# Minibinder substitutions against an Actinomycetes DUF6314 domain-containing protein

Target sequence: MNTACGHPVCDLPAFLGGWWSLWRVISDPDGTRMGEFDGSGSFRAVDDVLVYEEQGTLRLGDYRGNAFRSLRYHVTGPGRAEVYFDYGGFFHTLDLRSGHCRTHHPCRDDLYQGEFGVADENRWWQRWVVSGPTKNHVLHTVFTRSDRIRVEGES

Starting binder sequence: MAKYIQLLDPPLNYRVPADPLPNADADVIVFDEDDRPIAEGTLRFDARNGKSTLTWRPYRGPAPAYR

Computed backbone of the complex, before any changes:
């Protein structure tokens, strides 16, 4: 029996905190690309909550426009959080103690299945599979830690 | 007056300016200048003319909910 593992995270604020570059691809289940998002995100600590905000360019077919979203990560323990929408509604749990997490968000007739992985201290990813009577798509997001002072020649 | 549209498709829960409308089929919440929800609606993209339309009704809930 295999258990999926990644780079363990015990101190979630230390790992998430700061700035991230992110790329998100939106596909239908057979892999046809429906859209994408390219932008930056940040986690800022306010008490025991990490305020997540992302801003960038959303593309859906011929549409291209500025877009933003926000979430609240309530840290509940080492490597653990409960994630809320900025309106206060519960979204999903997060547990990165093994560096990998499967989670879900039940919503009426739709099912949102999430999978999260940490590649190293500077990179993590998310995958959401959304299935329901009228919608069926996959989101894949890669987060790369961004640094205001970038070392361009290291690779 | 409509200011922003919130897409109701977590984790694709972007808020975008109400003009131009995104080229997407999605349920939405529409917000006014004071960030108050004013409408629930369906956004439809018509590929034949490249235009999106919003069909909506007055918002009835006490707070927006993701779907």
């Amino acid at each position: 029996m295999n258990t999926a593992c990644g780079h363990p995270v015990c101190d979630l604020p230390a790992f998430l905190g700061g700035w991230w570059s992110l790329w998100r691809v939106i596909s239908d289940p057979d892999g046809t690309r429906m859209g994408e998002f390219d932008g930056s995100g940040s986690f800022r600590a306010v008490d025991d909550v990490l305020v997540y905000e992302e801003q960038g360019t959303l593309r859906l077919g011929d549409y291209r426009g500025n877009a933003f979203r926000s979430l609240r990560y309530h840290v509940t323990g080492p490597g653990r959080a409960e994630v809320y929408f900025d309106y206060g509604g519960f979204f999903h749990t997060l547990d990165l103690r093994s560096g990998h997490c499967r989670t879900h968000h039940p919503c009426r007739d739709d099912l949102y299945q999430g999978e999260f992985g940490v590649a190293d201290e500077n990179r993590w990813w998310q995958r959401w599979v959304v299935s329901g009577p009228t919608k069926n798509h996959v989101l894949h997001t890669v987060f790369t830690r961004s640094d205001r002072i970038r070392v361009e020649g290291e690779s | 007056m409509a200011k922003y549209i919130q897409l109701l498709d977590p984790p694709l829960n972007y808020r975008v300016p109400a003009d131009p409308l995104p080229n997407a089929d999605a349920d939405v919440i529409v917000f006014d200048e004071d960030d108050r929800p004013i409408a629930e609606g369906t956004l439809r993209f018509d590929a034949r003319n490249g235009k999106s339309t919003l069909t909506w009704r007055p918002y009835r809930g006490p707070a927006p909910a993701y779907r």

The site lies mostly on the target's strands. Binder loop residues 9–14 cover a surface that includes target Phe37, Arg69, Tyr112 and Leu139. Binder Arg15 pairs its backbone with target Phe68, and a later loop rests against target Leu60 and Tyr63.

Every structure and every effect on binding described here comes from computation, not experiment. Each substitution is made in the current lead, the best binder so far, and judged against it.

## p.Pro22Trp

What does a large aromatic ring do in this loop?

Prediction: The design ranks worse. Pro22 lies against target Tyr63 and may help shape the loop. The tryptophan variant cannot be placed reliably, so its contacts are unknown.

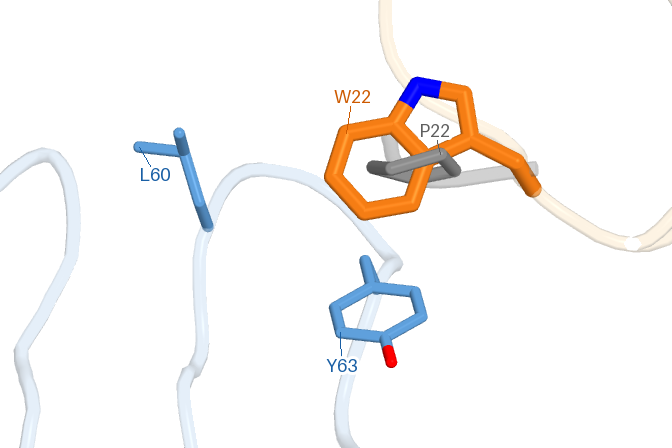
p.Pro22Trp near target Leu60 and Tyr63, with the old side chain gray, the new orange and target residues blue. Throughout, dashed lines are the polar contacts of just the one model drawn; a bond that most other predictions lack is treated as absent in the text.

## p.Val16Lys

How does a charge fare in the binder's second strand?

Prediction: Predicted affinity is lower. Valine meets target Ala67, a nonpolar neighbor that may suit lysine poorly, though no dependable pose is available to check this.

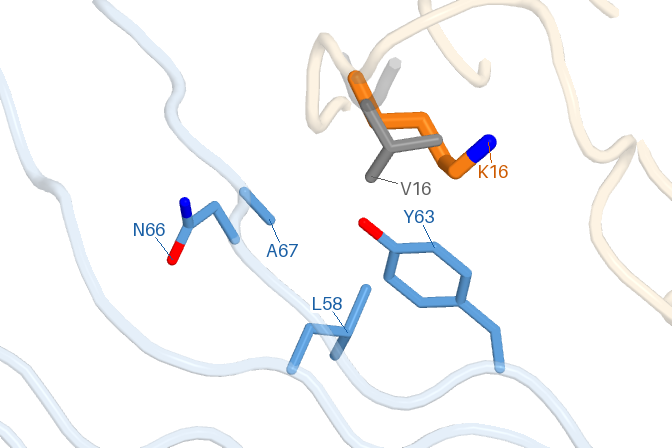
p.Val16Lys near target Leu58 and Ala67.

## p.Asn23Pro

What follows from placing another proline after Pro22?

Prediction: The design ranks better and becomes the current lead. Like asparagine, proline touches target Leu60 and Tyr63, while binder Asn13 gains contact with target Phe85. The ring may hold the loop in a favorable shape.

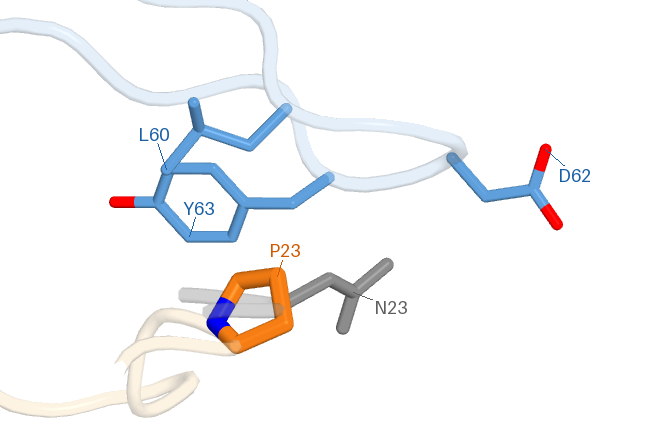
p.Asn23Pro near target Leu60 and Tyr63.

## p.Ala24Ile

Does a larger nonpolar side chain matter next door?

Prediction: It outperforms the current lead in silico and is carried forward. Alanine has no consistent partner, and isoleucine only grazes target Leu60, so contacts explain little of the gain.

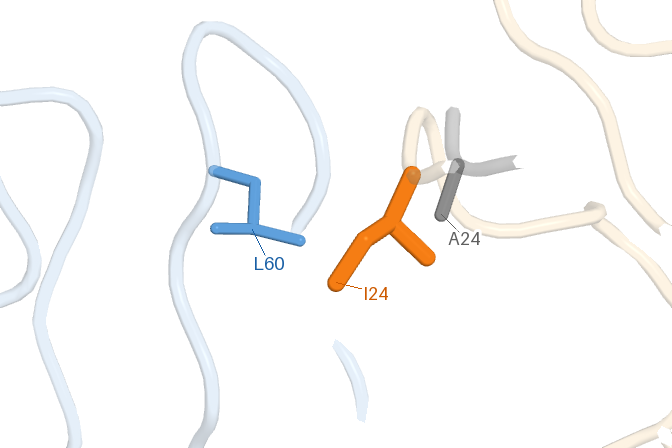
p.Ala24Ile beside target Leu60.

## p.Pro23Ile

How does isoleucine compare with the new proline?

Prediction: It ranks far lower. Residue 23 leaves target Leu60 and Tyr63 for Asp62, and binder Pro20 also loses target Tyr63. Proline's advantage therefore seems to lie in geometry more than hydrophobicity.

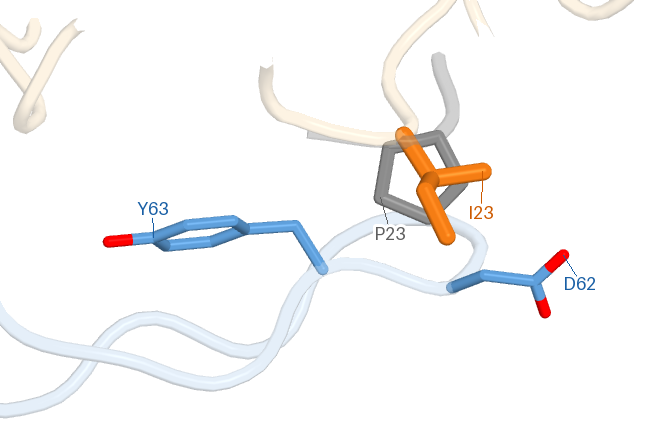
p.Pro23Ile near target Asp62 and Tyr63, with the old binder overlaid on the new pose.

## p.Asn13His

What happens when this amide becomes a polar ring?

Prediction: The substitution is predicted to impair binding. Histidine keeps the hydrogen bond to target Arg69, adds one to the Ser70 backbone and touches Leu71. However, binder Asp9 trades its salt bridge with target Lys135 for a hydrogen bond to target His137, possibly outweighing those gains.

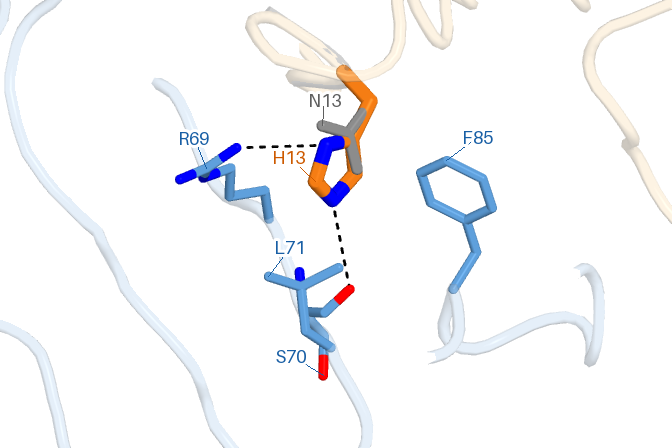
p.Asn13His among target Arg69, Ser70, Leu71 and Phe85.

## p.Leu12Met

How does an unbranched side chain fare here?

Prediction: The ranking is essentially unchanged, and leucine stays. Both residues reach target Ile26 and Leu139, suggesting that either suits this nonpolar patch. Binder Tyr14 loses its hydrogen bond to target Glu54 without evident cost.

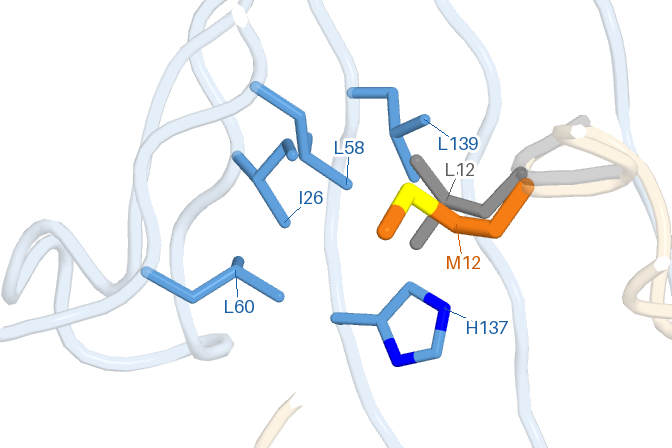
p.Leu12Met near target Ile26 and Leu139.

## p.Arg15Trp

What does tryptophan do where the backbones pair?

Prediction: It underperforms in silico. Backbone pairing and packing with target Phe68 persist, and binder Trp15 and Gln6 both gain hydrogen bonds to target Asp86. These contacts do not explain the drop.

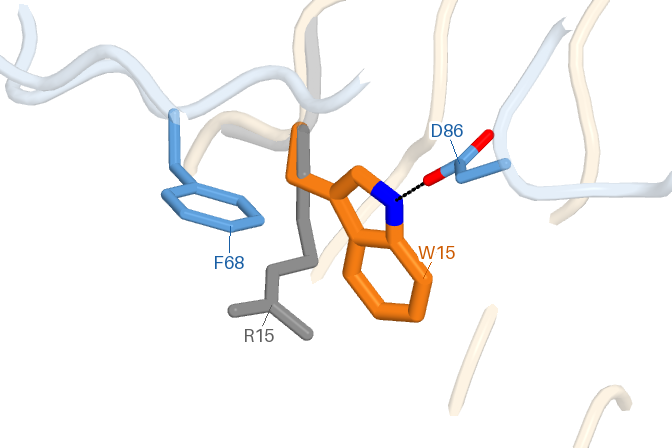
p.Arg15Trp beside target Phe68 and Asp86.

## p.Pro10Leu

What if leucine replaces this loop proline?

Prediction: The design ranks lower. Proline nestles against target Phe85, Phe91 and Tyr112; with leucine, the binder shifts and residue 10 meets target Leu60 instead. The compact ring probably helps seat the loop among the aromatics.

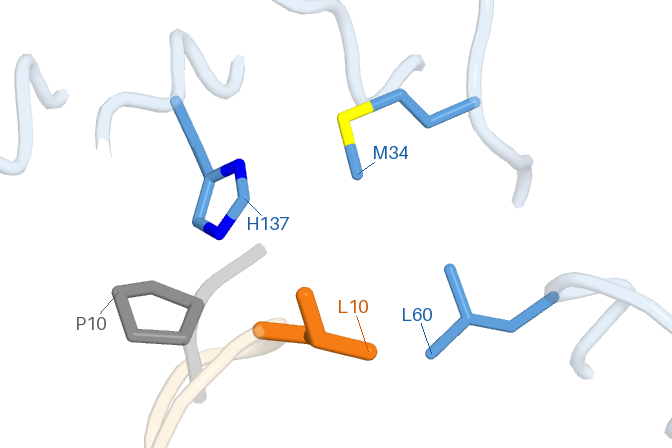
p.Pro10Leu near target Met34, Leu60 and His137, with the old binder overlaid on the new pose.

## p.Tyr14Gln

How does an amide compare with tyrosine's ring and hydroxyl?

Prediction: Predicted affinity is lower. Glutamine retains the hydrogen bond to target Glu54 and much of the packing, but loses the bond to target Arg24 and contact with Leu58. Tyrosine seems better able to span these polar and nonpolar partners.

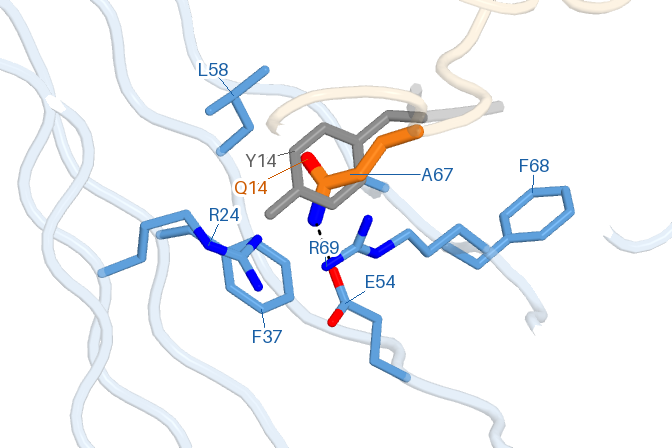
p.Tyr14Gln among target Arg24, Phe37, Glu54 and Leu58.

## p.Leu12Val

What does shortening this side chain do?

Prediction: The design ranks far worse. Valine keeps target Leu139 but exchanges Ile26 for Arg69, and binder Pro20 and Pro23 also lose contacts. Since methionine is tolerated, reach appears to matter.

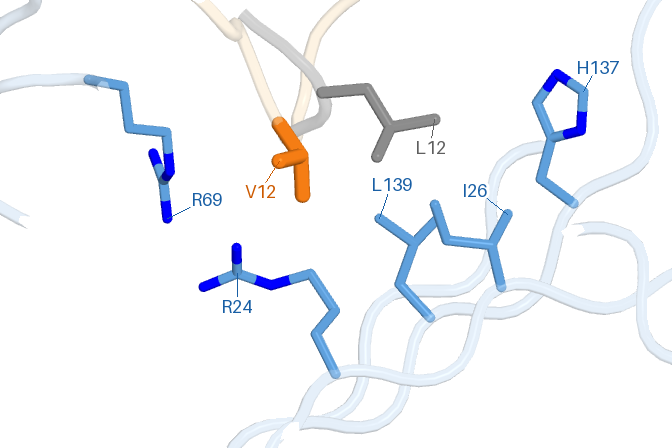
p.Leu12Val near target Ile26, Arg69 and Leu139.

## p.Pro11Thr

What if threonine replaces this loop proline?

Prediction: The substitution is predicted to improve binding and joins the current lead. Threonine preserves proline's contacts with target Tyr112, Trp128 and Leu139. New hydrogen bonds link binder Asp9 to target Tyr112 and the binder's Pro10 backbone to target Arg69, perhaps because a freer backbone lets these neighbors settle.

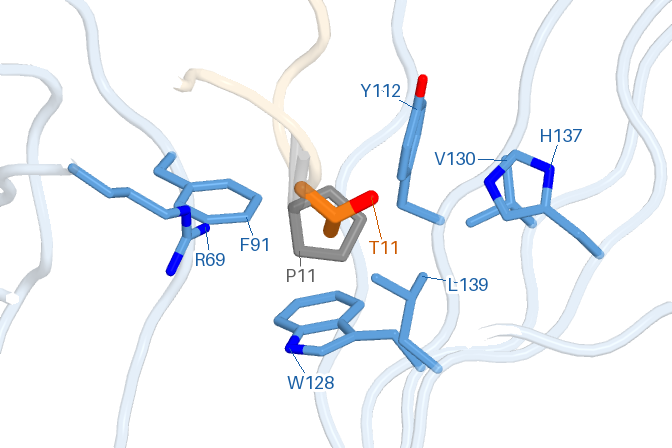
p.Pro11Thr among target Arg69, Tyr112, Trp128 and Leu139.

## p.Tyr14Pro

How does proline fare just before the second strand?

Prediction: It ranks far lower. The binder shifts, and of tyrosine's target partners only Leu58 remains. Proline cannot reproduce the side-chain hydrogen bonds to target Arg24 and Glu54, and may also distort the backbone.

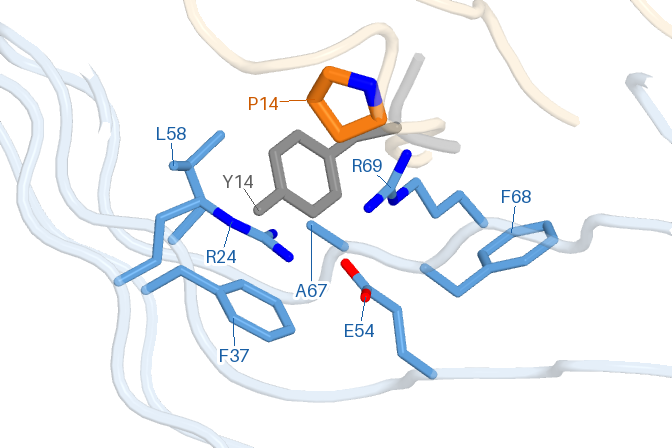
p.Tyr14Pro near target Arg24, Glu54 and Leu58.

## p.Arg67Trp

What does an aromatic residue do at the C-terminus?

Prediction: The design ranks about level, so arginine stays. Arginine lies near the similarly charged target Arg108 and makes a backbone hydrogen bond to target Lys135; tryptophan merely brushes target His105 and Cys107. Relieved repulsion may offset lost contacts.

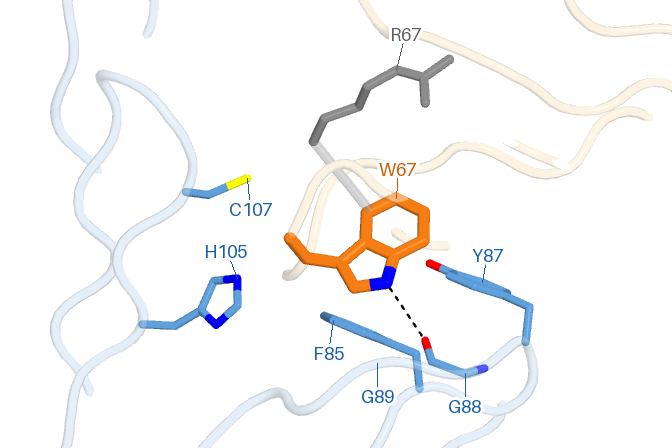
p.Arg67Trp near target His105 and Cys107, with the old binder overlaid on the new pose.

## p.Ala65Ser

Does adding a hydroxyl nearby matter?

Prediction: Predicted affinity hardly moves, and alanine is retained. A glancing contact with target Tyr87 gives way to one with target Arg108, suggesting a peripheral position.

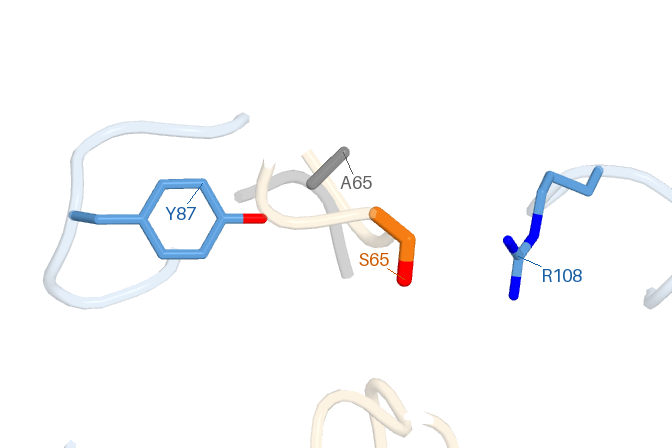
p.Ala65Ser near target Tyr87 and Arg108.

## p.Arg15Val

How does a small, branched residue fare in this strand?

Prediction: The two designs rank alike, and the current lead stands. Valine preserves backbone pairing and packing with target Phe68, so arginine's charge appears dispensable.

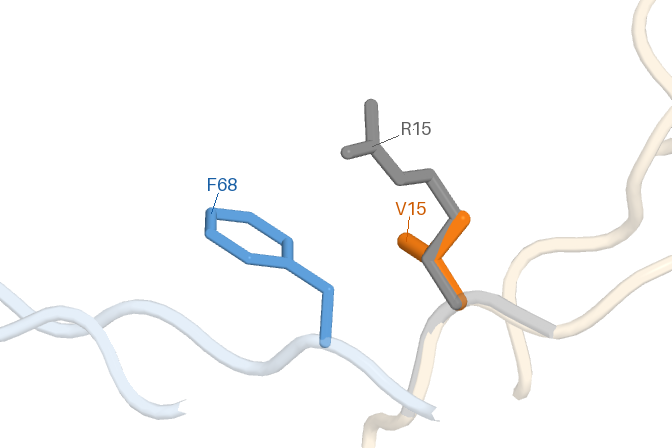
p.Arg15Val beside target Phe68.

## p.Val16Leu

What does lengthening this nonpolar side chain do?

Prediction: It performs comparably in silico and is not adopted. Leucine keeps target Ala67 and adds Leu58, while binder Ile24 loses target Leu60, possibly an even trade.

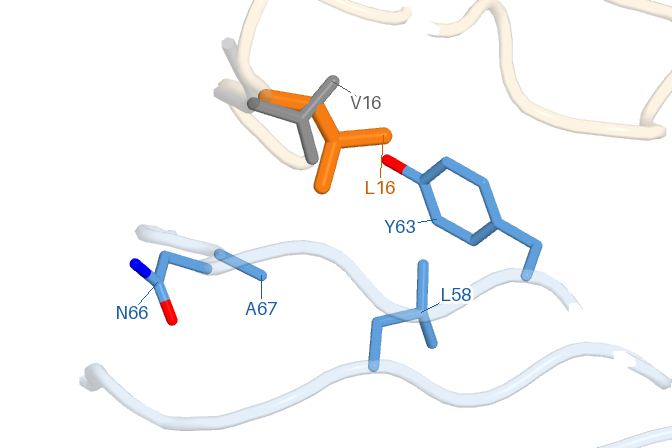
p.Val16Leu near target Leu58 and Ala67.

## The design with p.Pro11Thr, p.Asn23Pro and p.Ala24Ile

The best design overall: MAKYIQLLDPTLNYRVPADPLPPIDADVIVFDEDDRPIAEGTLRFDARNGKSTLTWRPYRGPAPAYR

It ranks far better than the starting binder, and its interface is predicted with confidence.

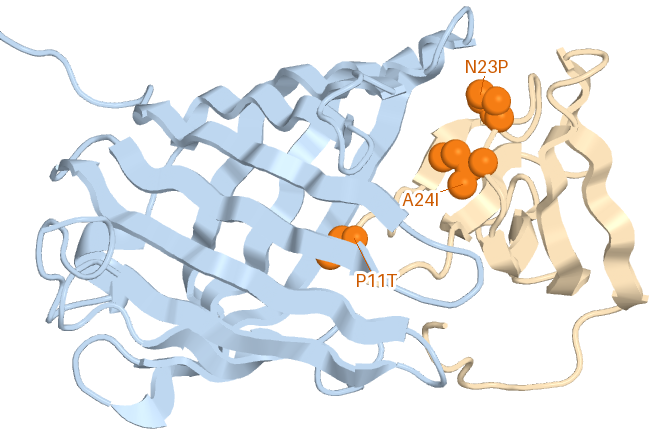
The final complex, with the target pale blue, the binder pale orange and the substituted Thr11, Pro23 and Ile24 side chains as orange spheres.

## What the predictions favor

Binder residues 9–16 form the core of the modelled interface. The predictions favor proline at 10 against the target's aromatic cluster, threonine over proline at 11, and a nonpolar residue at 12 long enough to reach as leucine or methionine does. Asn13 is preferred to histidine, and Asp9 complements target Lys135. Tyr14 combines ring packing with hydrogen bonds to target Arg24 and Glu54.

In the strand, arginine or valine serves at 15, pairing with target Phe68, and valine or leucine at 16. Near target Leu60 and Tyr63, the predictions favor prolines at 22 and 23, followed by isoleucine. The substitutions tried at 65 and 67 matter little.

Above all, the predictions argue against valine at 12, proline at 14 and isoleucine at 23. They also disfavor leucine at 10, glutamine at 14, lysine at 16 and tryptophan at 15 or 22. Extra contacts alone do not ensure higher predicted affinity: this target appears to favor loop shapes that keep the existing contacts well placed.